# Shaping a nanobody for a winged helix-turn-helix regulator

The target is a winged helix-turn-helix transcriptional regulator from Jatrophihabitans, or possibly one domain of it: MTSPTRDSTTDRPLAELFTLIGRRWTLRILWELRERTLSFNDLRRAVGGMSQSVLVTRLTELFGAGLVADVAGGYRLTPDGESLAREIGHLDAWAARWATDR

The starting binder is a 113-residue nanobody: EVQLVESGGGVVQPGGSLRLSCVASRISIGSSAMAWYRQTPGNQRDWLATIVSDDKKMYADSVKGRFTVSRDNAKNTVYLQMNSLRPEDTALYYCRDITSGYWGQGTLVTVSS

Structure prediction before any mutation:
Amino acid sequence: MTSPTRDSTTDRPLAELFTLIGRRWTLRILWELRERTLSFNDLRRAVGGMSQSVLVTRLTELFGAGLVADVAGGYRLTPDGESLAREIGHLDAWAARWATDR
Amino acid sequence: EVQLVESGGGVVQPGGSLRLSCVASRISIGSSAMAWYRQTPGNQRDWLATIVSDDKKMYADSVKGRFTVSRDNAKNTVYLQMNSLRPEDTALYYCRDITSGYWGQGTLVTVSS
């Protein structure tokens, strides 16, 4: 079976996603930005326990991934970011059911 | 209202260097996270470098080792030292206060022989 037209490093999008969302705070940031815009400081407060440096790093990663955008008043999810947050919500619901059955 | 003014752009040959400045008004850059971005025609703004209030610095892989971000709190100014410039570094360069979300107007850097 031949490879797709992209090279092998660009043909592993799930691995890239797991690397991104596996960083501490990233999933919580995506979750807090659902359907709203938060300033830098409000986002720090909403997530909690995160230094300015860490939040800058996470936002920078999310900007590069096309999941968060800069807007008036702060930061919000892009359409791709909102779509991902919905998938995370489905996974969260699955995990809750799974944990109840154990 | 926050104002950020970039300067220092210009035309330079490949392998050359430039230092960009970003002077801030109505904020203290010492308590802010400040970043540099660049934009080529038809593309989104690319993040390049960030300096945070405790002087930690981060760089995009494409510029690591060639670009250095720094600041002078007394002058309320952030700098981007760009060395070993390449034609692909040609872009409009923006300073941004990540904490407040304000952008500068940009300064043009052209790298060509």

The target's site combines helical residues (F40 and much of the stretch from Q52 to G64) with strand residues D70 and Y75 and the loop between them. Numbering runs sequentially along each chain, without an antibody scheme. All structures and binding effects here are computed, and none is measured.

At the outset, the binder's framework W47 rests on target T60, while its V52 and M58, in the CDR2 loop, meet target V56 and T57. In CDR3, R96 forms a salt bridge with target D70, and I98 and T99 touch target F40. I98 also contacts target V56 and makes a backbone hydrogen bond to target Y75.

## Round 1

What verdict would you give S31L with I98R? Unfavourable; predicted binding goes down.

The binder's S31, in CDR1, only grazes target Q52, whereas I98 lies against the nonpolar F40 and V56. The variant cannot be placed reliably on the target. A charge on that greasy patch is a plausible cause, though the substitutions are not tested separately. The starting design stays.

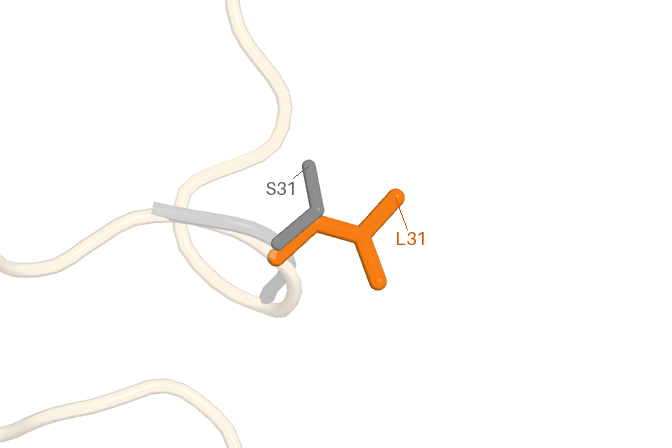
S31L is overlaid on the earlier pose, with the old side chain gray and the new one orange; target residues, blue in these views, are too distant to appear. These views use one predicted model apiece and draw its polar contacts as dashes; the description keeps to bonds found in a majority of the models.

## Round 2

Would S32N, S53T and S100R together make a stronger or a weaker candidate? Much stronger, the prediction says.

These binder positions lie in CDR1, CDR2 and CDR3, respectively. None of the new side chains keeps a steady contact, and position 32 loses its faint touch on target Q52. Elsewhere, binder T50 gains a hydrogen bond to target T60. The loops may settle differently, but the contacts do not identify which substitution helps. All three carry forward.

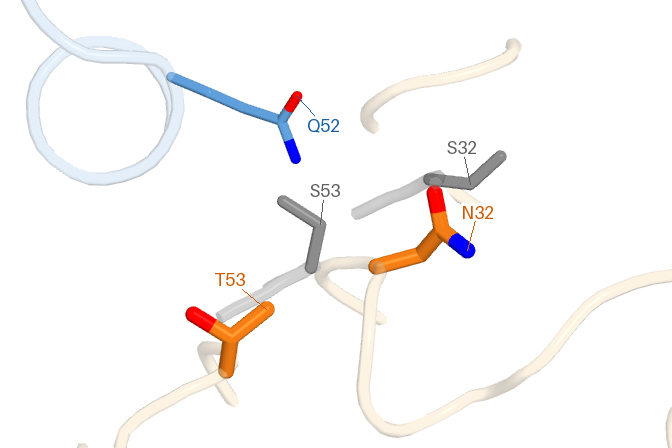
S32N and S53T are shown with target Q52.

## Round 3

Does the T50R, T99L variant hold the target more tightly? Seemingly not; its predicted grip loosens sharply.

In the best design so far, binder T50 hydrogen-bonds to target T60, and T99 to target Q52 while touching F40. Leucine has no hydroxyl, and arginine is far longer than threonine, so either could upset the fit. No dependable pose emerges, and the pair is dropped.

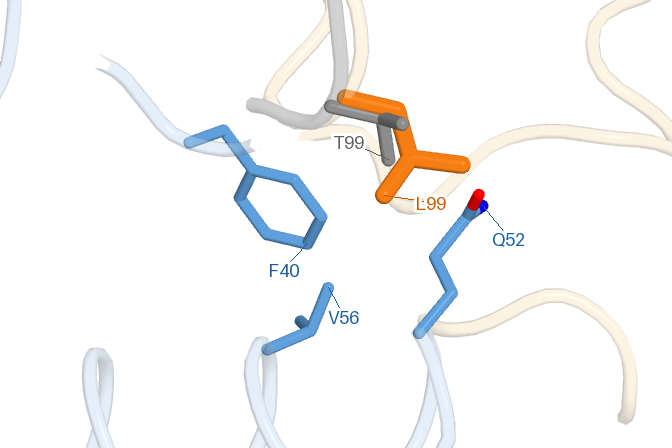
T99L is overlaid on the earlier pose beside target F40, Q52 and V56.

## Round 4

Do S31R, T50A and I98V make a better binder? No, a far worse one by prediction.

Alanine removes the hydroxyl that bonds to target T60, valine shortens the side chain against target F40, and arginine adds charge near target Q52. With no trustworthy pose, the blame cannot be divided, and none is kept.

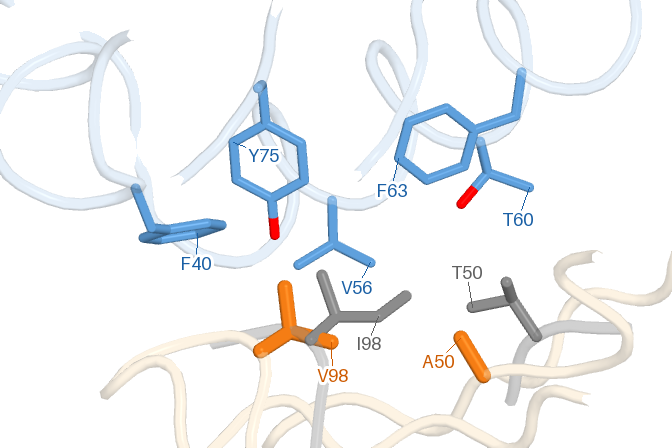
I98V and T50A appear with target F40, V56, T60, F63 and Y75.

## Round 5

How does R96L with I98V look for binding? Poor; computed binding deteriorates greatly.

Leucine cannot replace the binder's salt bridge to target D70, and valine again offers less surface to target F40. Either loss could explain why the variant finds no convincing position. Both are discarded.

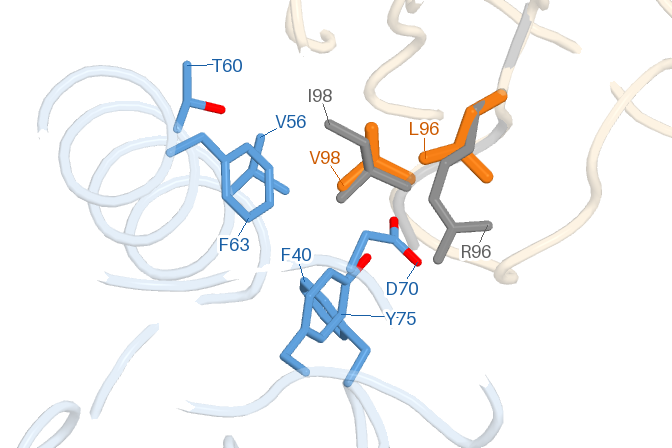
I98V and R96L are overlaid on the earlier pose near target F40, D70 and Y75.

## Round 6

What is your verdict on T99F alone? Unfavourable; modelled binding falls.

The ring keeps threonine's contacts with target F40 and Q52 and adds V56, but it cannot hydrogen-bond to Q52. The neighbouring binder residue, I98, also loses its backbone bond to target Y75. The added contact apparently fails to pay for these losses, so threonine stays.

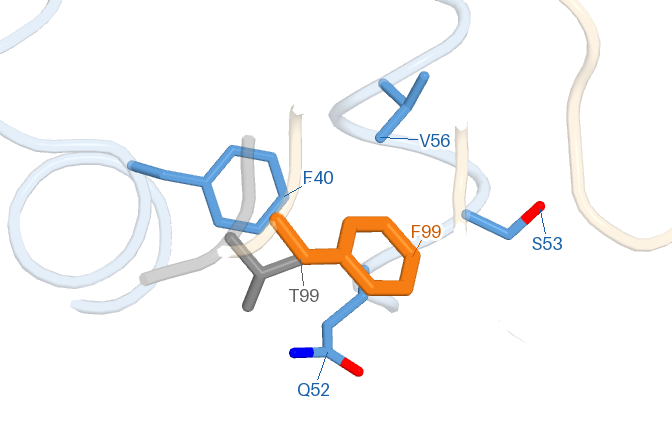
T99F is shown among target F40, Q52, S53 and V56.

## Round 7

Would I98F be a stronger or a weaker candidate? Stronger, according to the prediction.

In the best design so far, the binder's isoleucine rests only on target F40. Phenylalanine reaches V56, L59 and F63 as well, and preserves the backbone bond to Y75. Its flat, nonpolar ring seems to fill a hydrophobic pocket that isoleucine leaves partly empty. Here the credit belongs to a single substitution, and F98 carries forward.

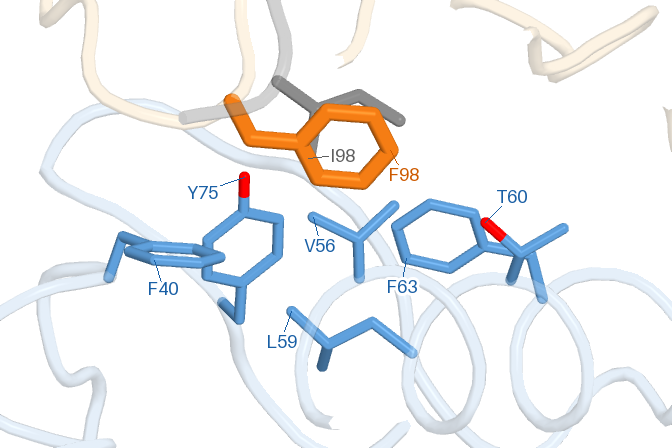
I98F is shown with target F40, V56, L59, F63 and Y75.

## Round 8

Does F98W hold on more tightly? Seemingly not; the modelled grip is far looser.

Phenylalanine fits among target F40, V56, L59 and F63, but with tryptophan no reliable complex forms. The double ring is probably too large or the wrong shape for this pocket. F98 stays.

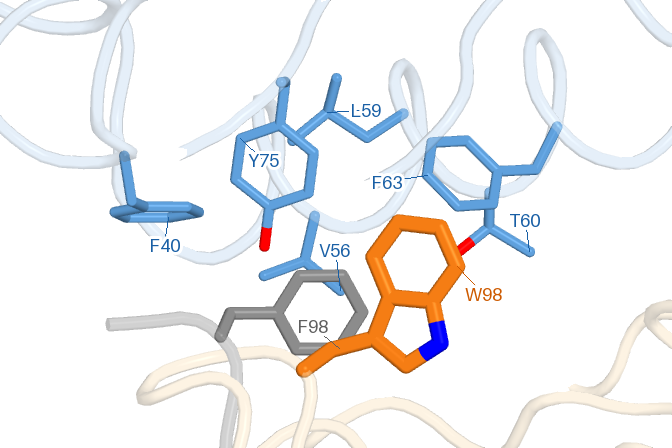
F98W appears with target F40, V56, L59, F63 and Y75.

## Round 9

Does A33P with T99Y improve the binder? No, it is predicted to be worse.

Proline keeps alanine's contact with target V56. Tyrosine retains F40 and hydrogen-bonds to target Q52, which T99 no longer reaches in the best design so far. Binder R96 also gains a hydrogen bond to target Y75. These contacts do not explain the decline, though proline might strain CDR1. Neither substitution is kept.

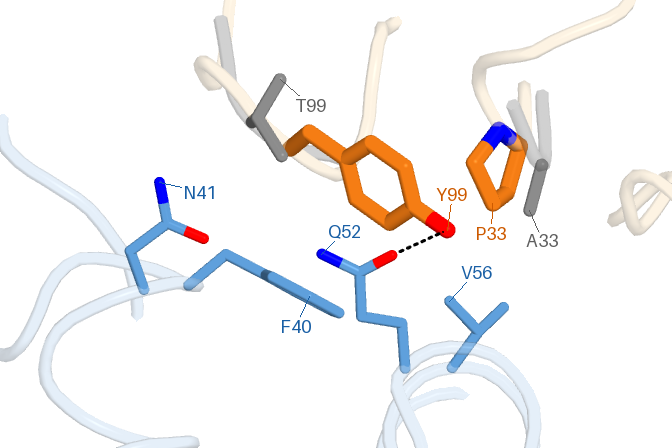
T99Y and A33P are shown with target F40, N41, Q52 and V56.

## Round 10

How do N32S and F98S look? Very poor; predicted binding drops steeply.

Binder N32 merely brushes target Q52, while F98 fills the hydrophobic pocket. A small, polar serine would leave that pocket vacant, making F98S the likelier reason that no dependable pose remains. The pair is dropped.

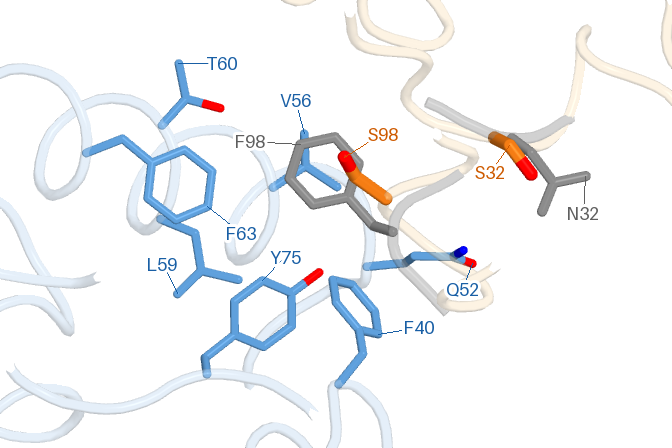
F98S and N32S are overlaid on the earlier pose near target F40, Q52, V56, L59 and F63.

## Round 11

What verdict would you give R96K, F98H and T99V? Strongly unfavourable; computed binding falls a long way.

Lysine preserves the salt bridge to target D70, and both it and histidine add hydrogen bonds to target Y75. Valine keeps target F40 and adds Q52. However, histidine loses the ring's contacts with F40 and L59, and binder W47 leaves target G64. Extra polar bonds seem a poor trade for nonpolar packing, and none of the three is kept.

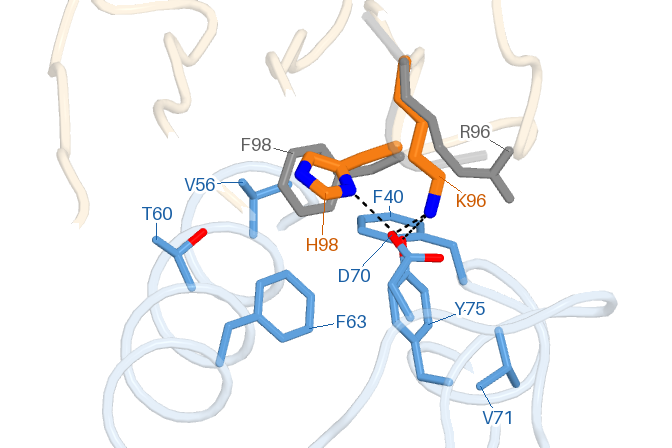
F98H and R96K appear with target F40, V56, F63, D70 and Y75.

## Round 12

Would T50K, R96M and F98Y give a stronger or a weaker candidate? Far weaker, by prediction.

Lysine replaces the hydroxyl bonded to target T60, methionine removes the charge paired with target D70, and tyrosine brings a hydroxyl to the nonpolar pocket. Any of these could account for the lack of a credible pose. All are discarded.

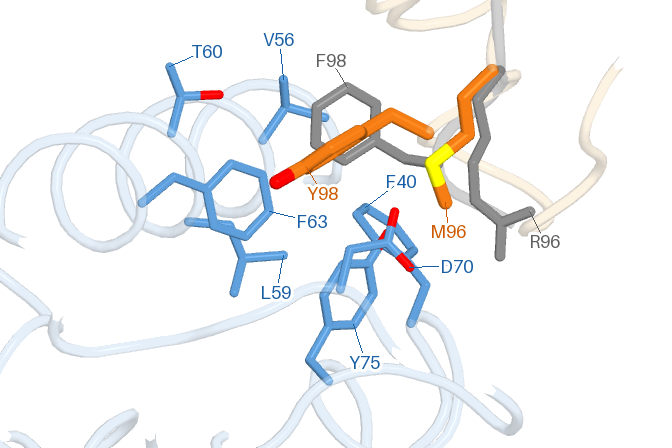
F98Y and R96M are overlaid on the earlier pose near target F40, L59, F63 and D70.

## Round 13

Does the T99Y, R100S, G101E variant hold on more tightly? Seemingly yes; its predicted grip improves.

Tyrosine again keeps target F40 and adds a hydrogen bond to Q52. Binder position 100 has no steady contact before or after, while glutamate reaches target G73, which glycine did not. Binder R96 packs less against target D70 but keeps the salt bridge.

The wider reach of CDR3 may explain the gain. Since T99Y also appears in round 9, its companions evidently matter. All three carry forward.

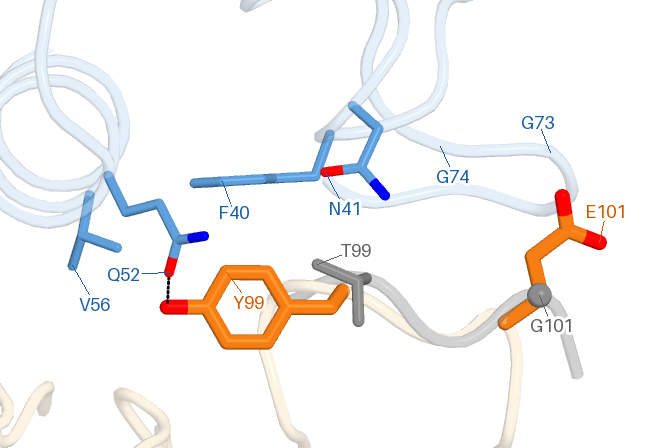
T99Y and G101E are shown with target F40, Q52, G73 and G74.

## Round 14

Does T53S make a better binder? No, it is predicted to be about the same.

Neither side chain at binder position 53 touches the target steadily, although the adjacent V52 gains contact with target V56. The methyl group seems to matter little here, and T53 stays.

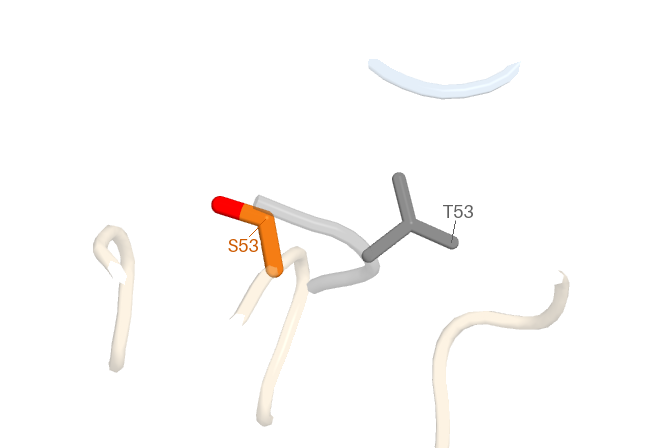
T53S is shown with no target residue near enough to draw.

## Round 15

How does G30S with E101D look? Promising; modelled binding improves.

Binder position 30, in CDR1, makes no lasting contact either way. At 101, glutamate simply rests against target G73, whereas the shorter aspartate hydrogen-bonds to its backbone. That bond is a plausible source of the gain, though serine could contribute by steadying its own loop. Both carry forward.

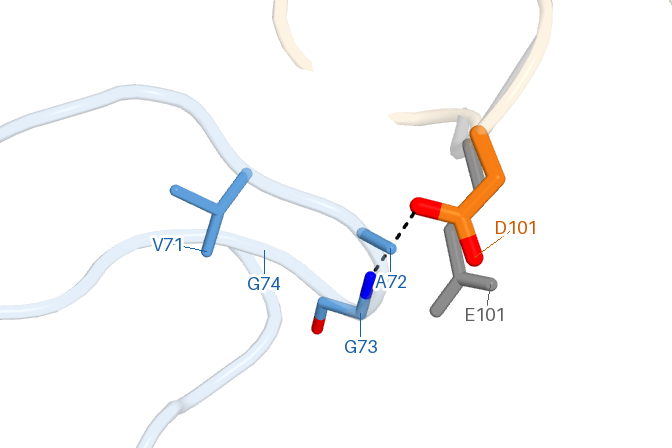
E101D appears beside target V71, A72, G73 and G74.

## Round 16

What is your verdict on S31E, V52P and F98L? Very unfavourable; predicted binding declines sharply.

Binder position 31 loses its light touch on target Q52, and proline trades valine's contact with target S53 for a glancing one with V56. Leucine keeps target F63 and the backbone bond to Y75 but gives up F40, V56 and L59. Binder R96 gains packing against target D70 and Y75, and Y99 against V56, but this apparently cannot offset an underfilled pocket. None is kept.

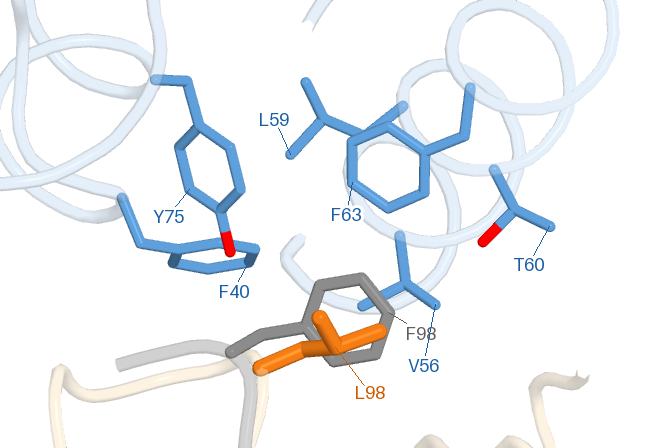
F98L is shown with target F40, V56, L59, F63 and Y75.

## Round 17

Would T50Y, V52I and R96K make a stronger or a weaker candidate? Much weaker, the calculation suggests.

Tyrosine puts a bulky ring where binder T50 bonds to target T60, and isoleucine enlarges the side chain against target S53. The variant has no reliable pose. Lysine can still pair with target D70, as round 11 shows, so crowding in CDR2 is a reasonable but unproven explanation. All three are dropped.

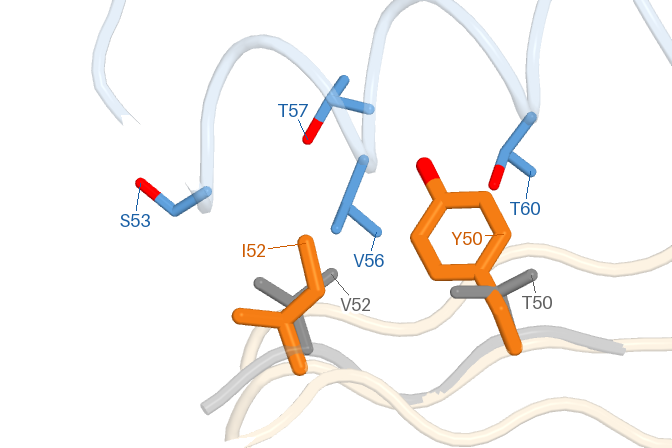
T50Y and V52I are overlaid on the earlier pose beside target S53, V56, T57 and T60.

## What this target wants

The best design overall comes from round 15: EVQLVESGGGVVQPGGSLRLSCVASRISISSNAMAWYRQTPGNQRDWLATIVTDDKKMYADSVKGRFTVSRDNAKNTVYLQMNSLRPEDTALYYCRDFYSDYWGQGTLVTVSS

It differs from the start by G30S, S32N, S53T, I98F, T99Y and G101D. It is predicted to bind far better, with a confidently modelled interface.

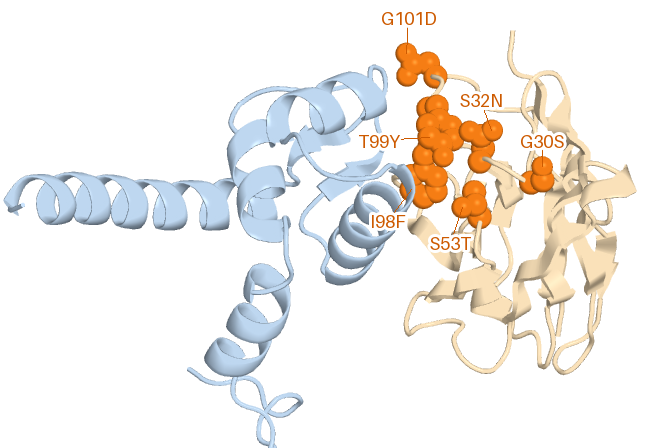
The final complex shows the target in pale blue, the binder in pale orange and the side chains that differ from the start as orange spheres.

Above all, the predictions favor phenylalanine at binder position 98, filling the pocket of target F40, V56, L59 and F63 while its backbone bonds to Y75. Around it, they favor a small hydroxyl side chain at 50 for target T60, a positive charge at 96 for target D70, and a short acid at 101 for the backbone of target G73. Those three preferences rest on combined substitutions and are less certain. Tyrosine at 99 is accommodated against target F40, although its bond to Q52 is absent from the final model.

The binder's unchanged residues complete the interface. Y37 hydrogen-bonds to target D70, W47 covers T60, F63 and G64, and M58 lies along T57, T60 and E61. Binder A33 and V52 meet target V56 and S53, respectively.

The predictions argue against tryptophan at 98 and phenylalanine at 99, each tested alone. More tentatively, they discourage small, polar or charged residues at 98, replacing T50, removing the charge at 96, and proline at 33 or 52. Added contacts seem to help little when they come at the cost of filling the pocket.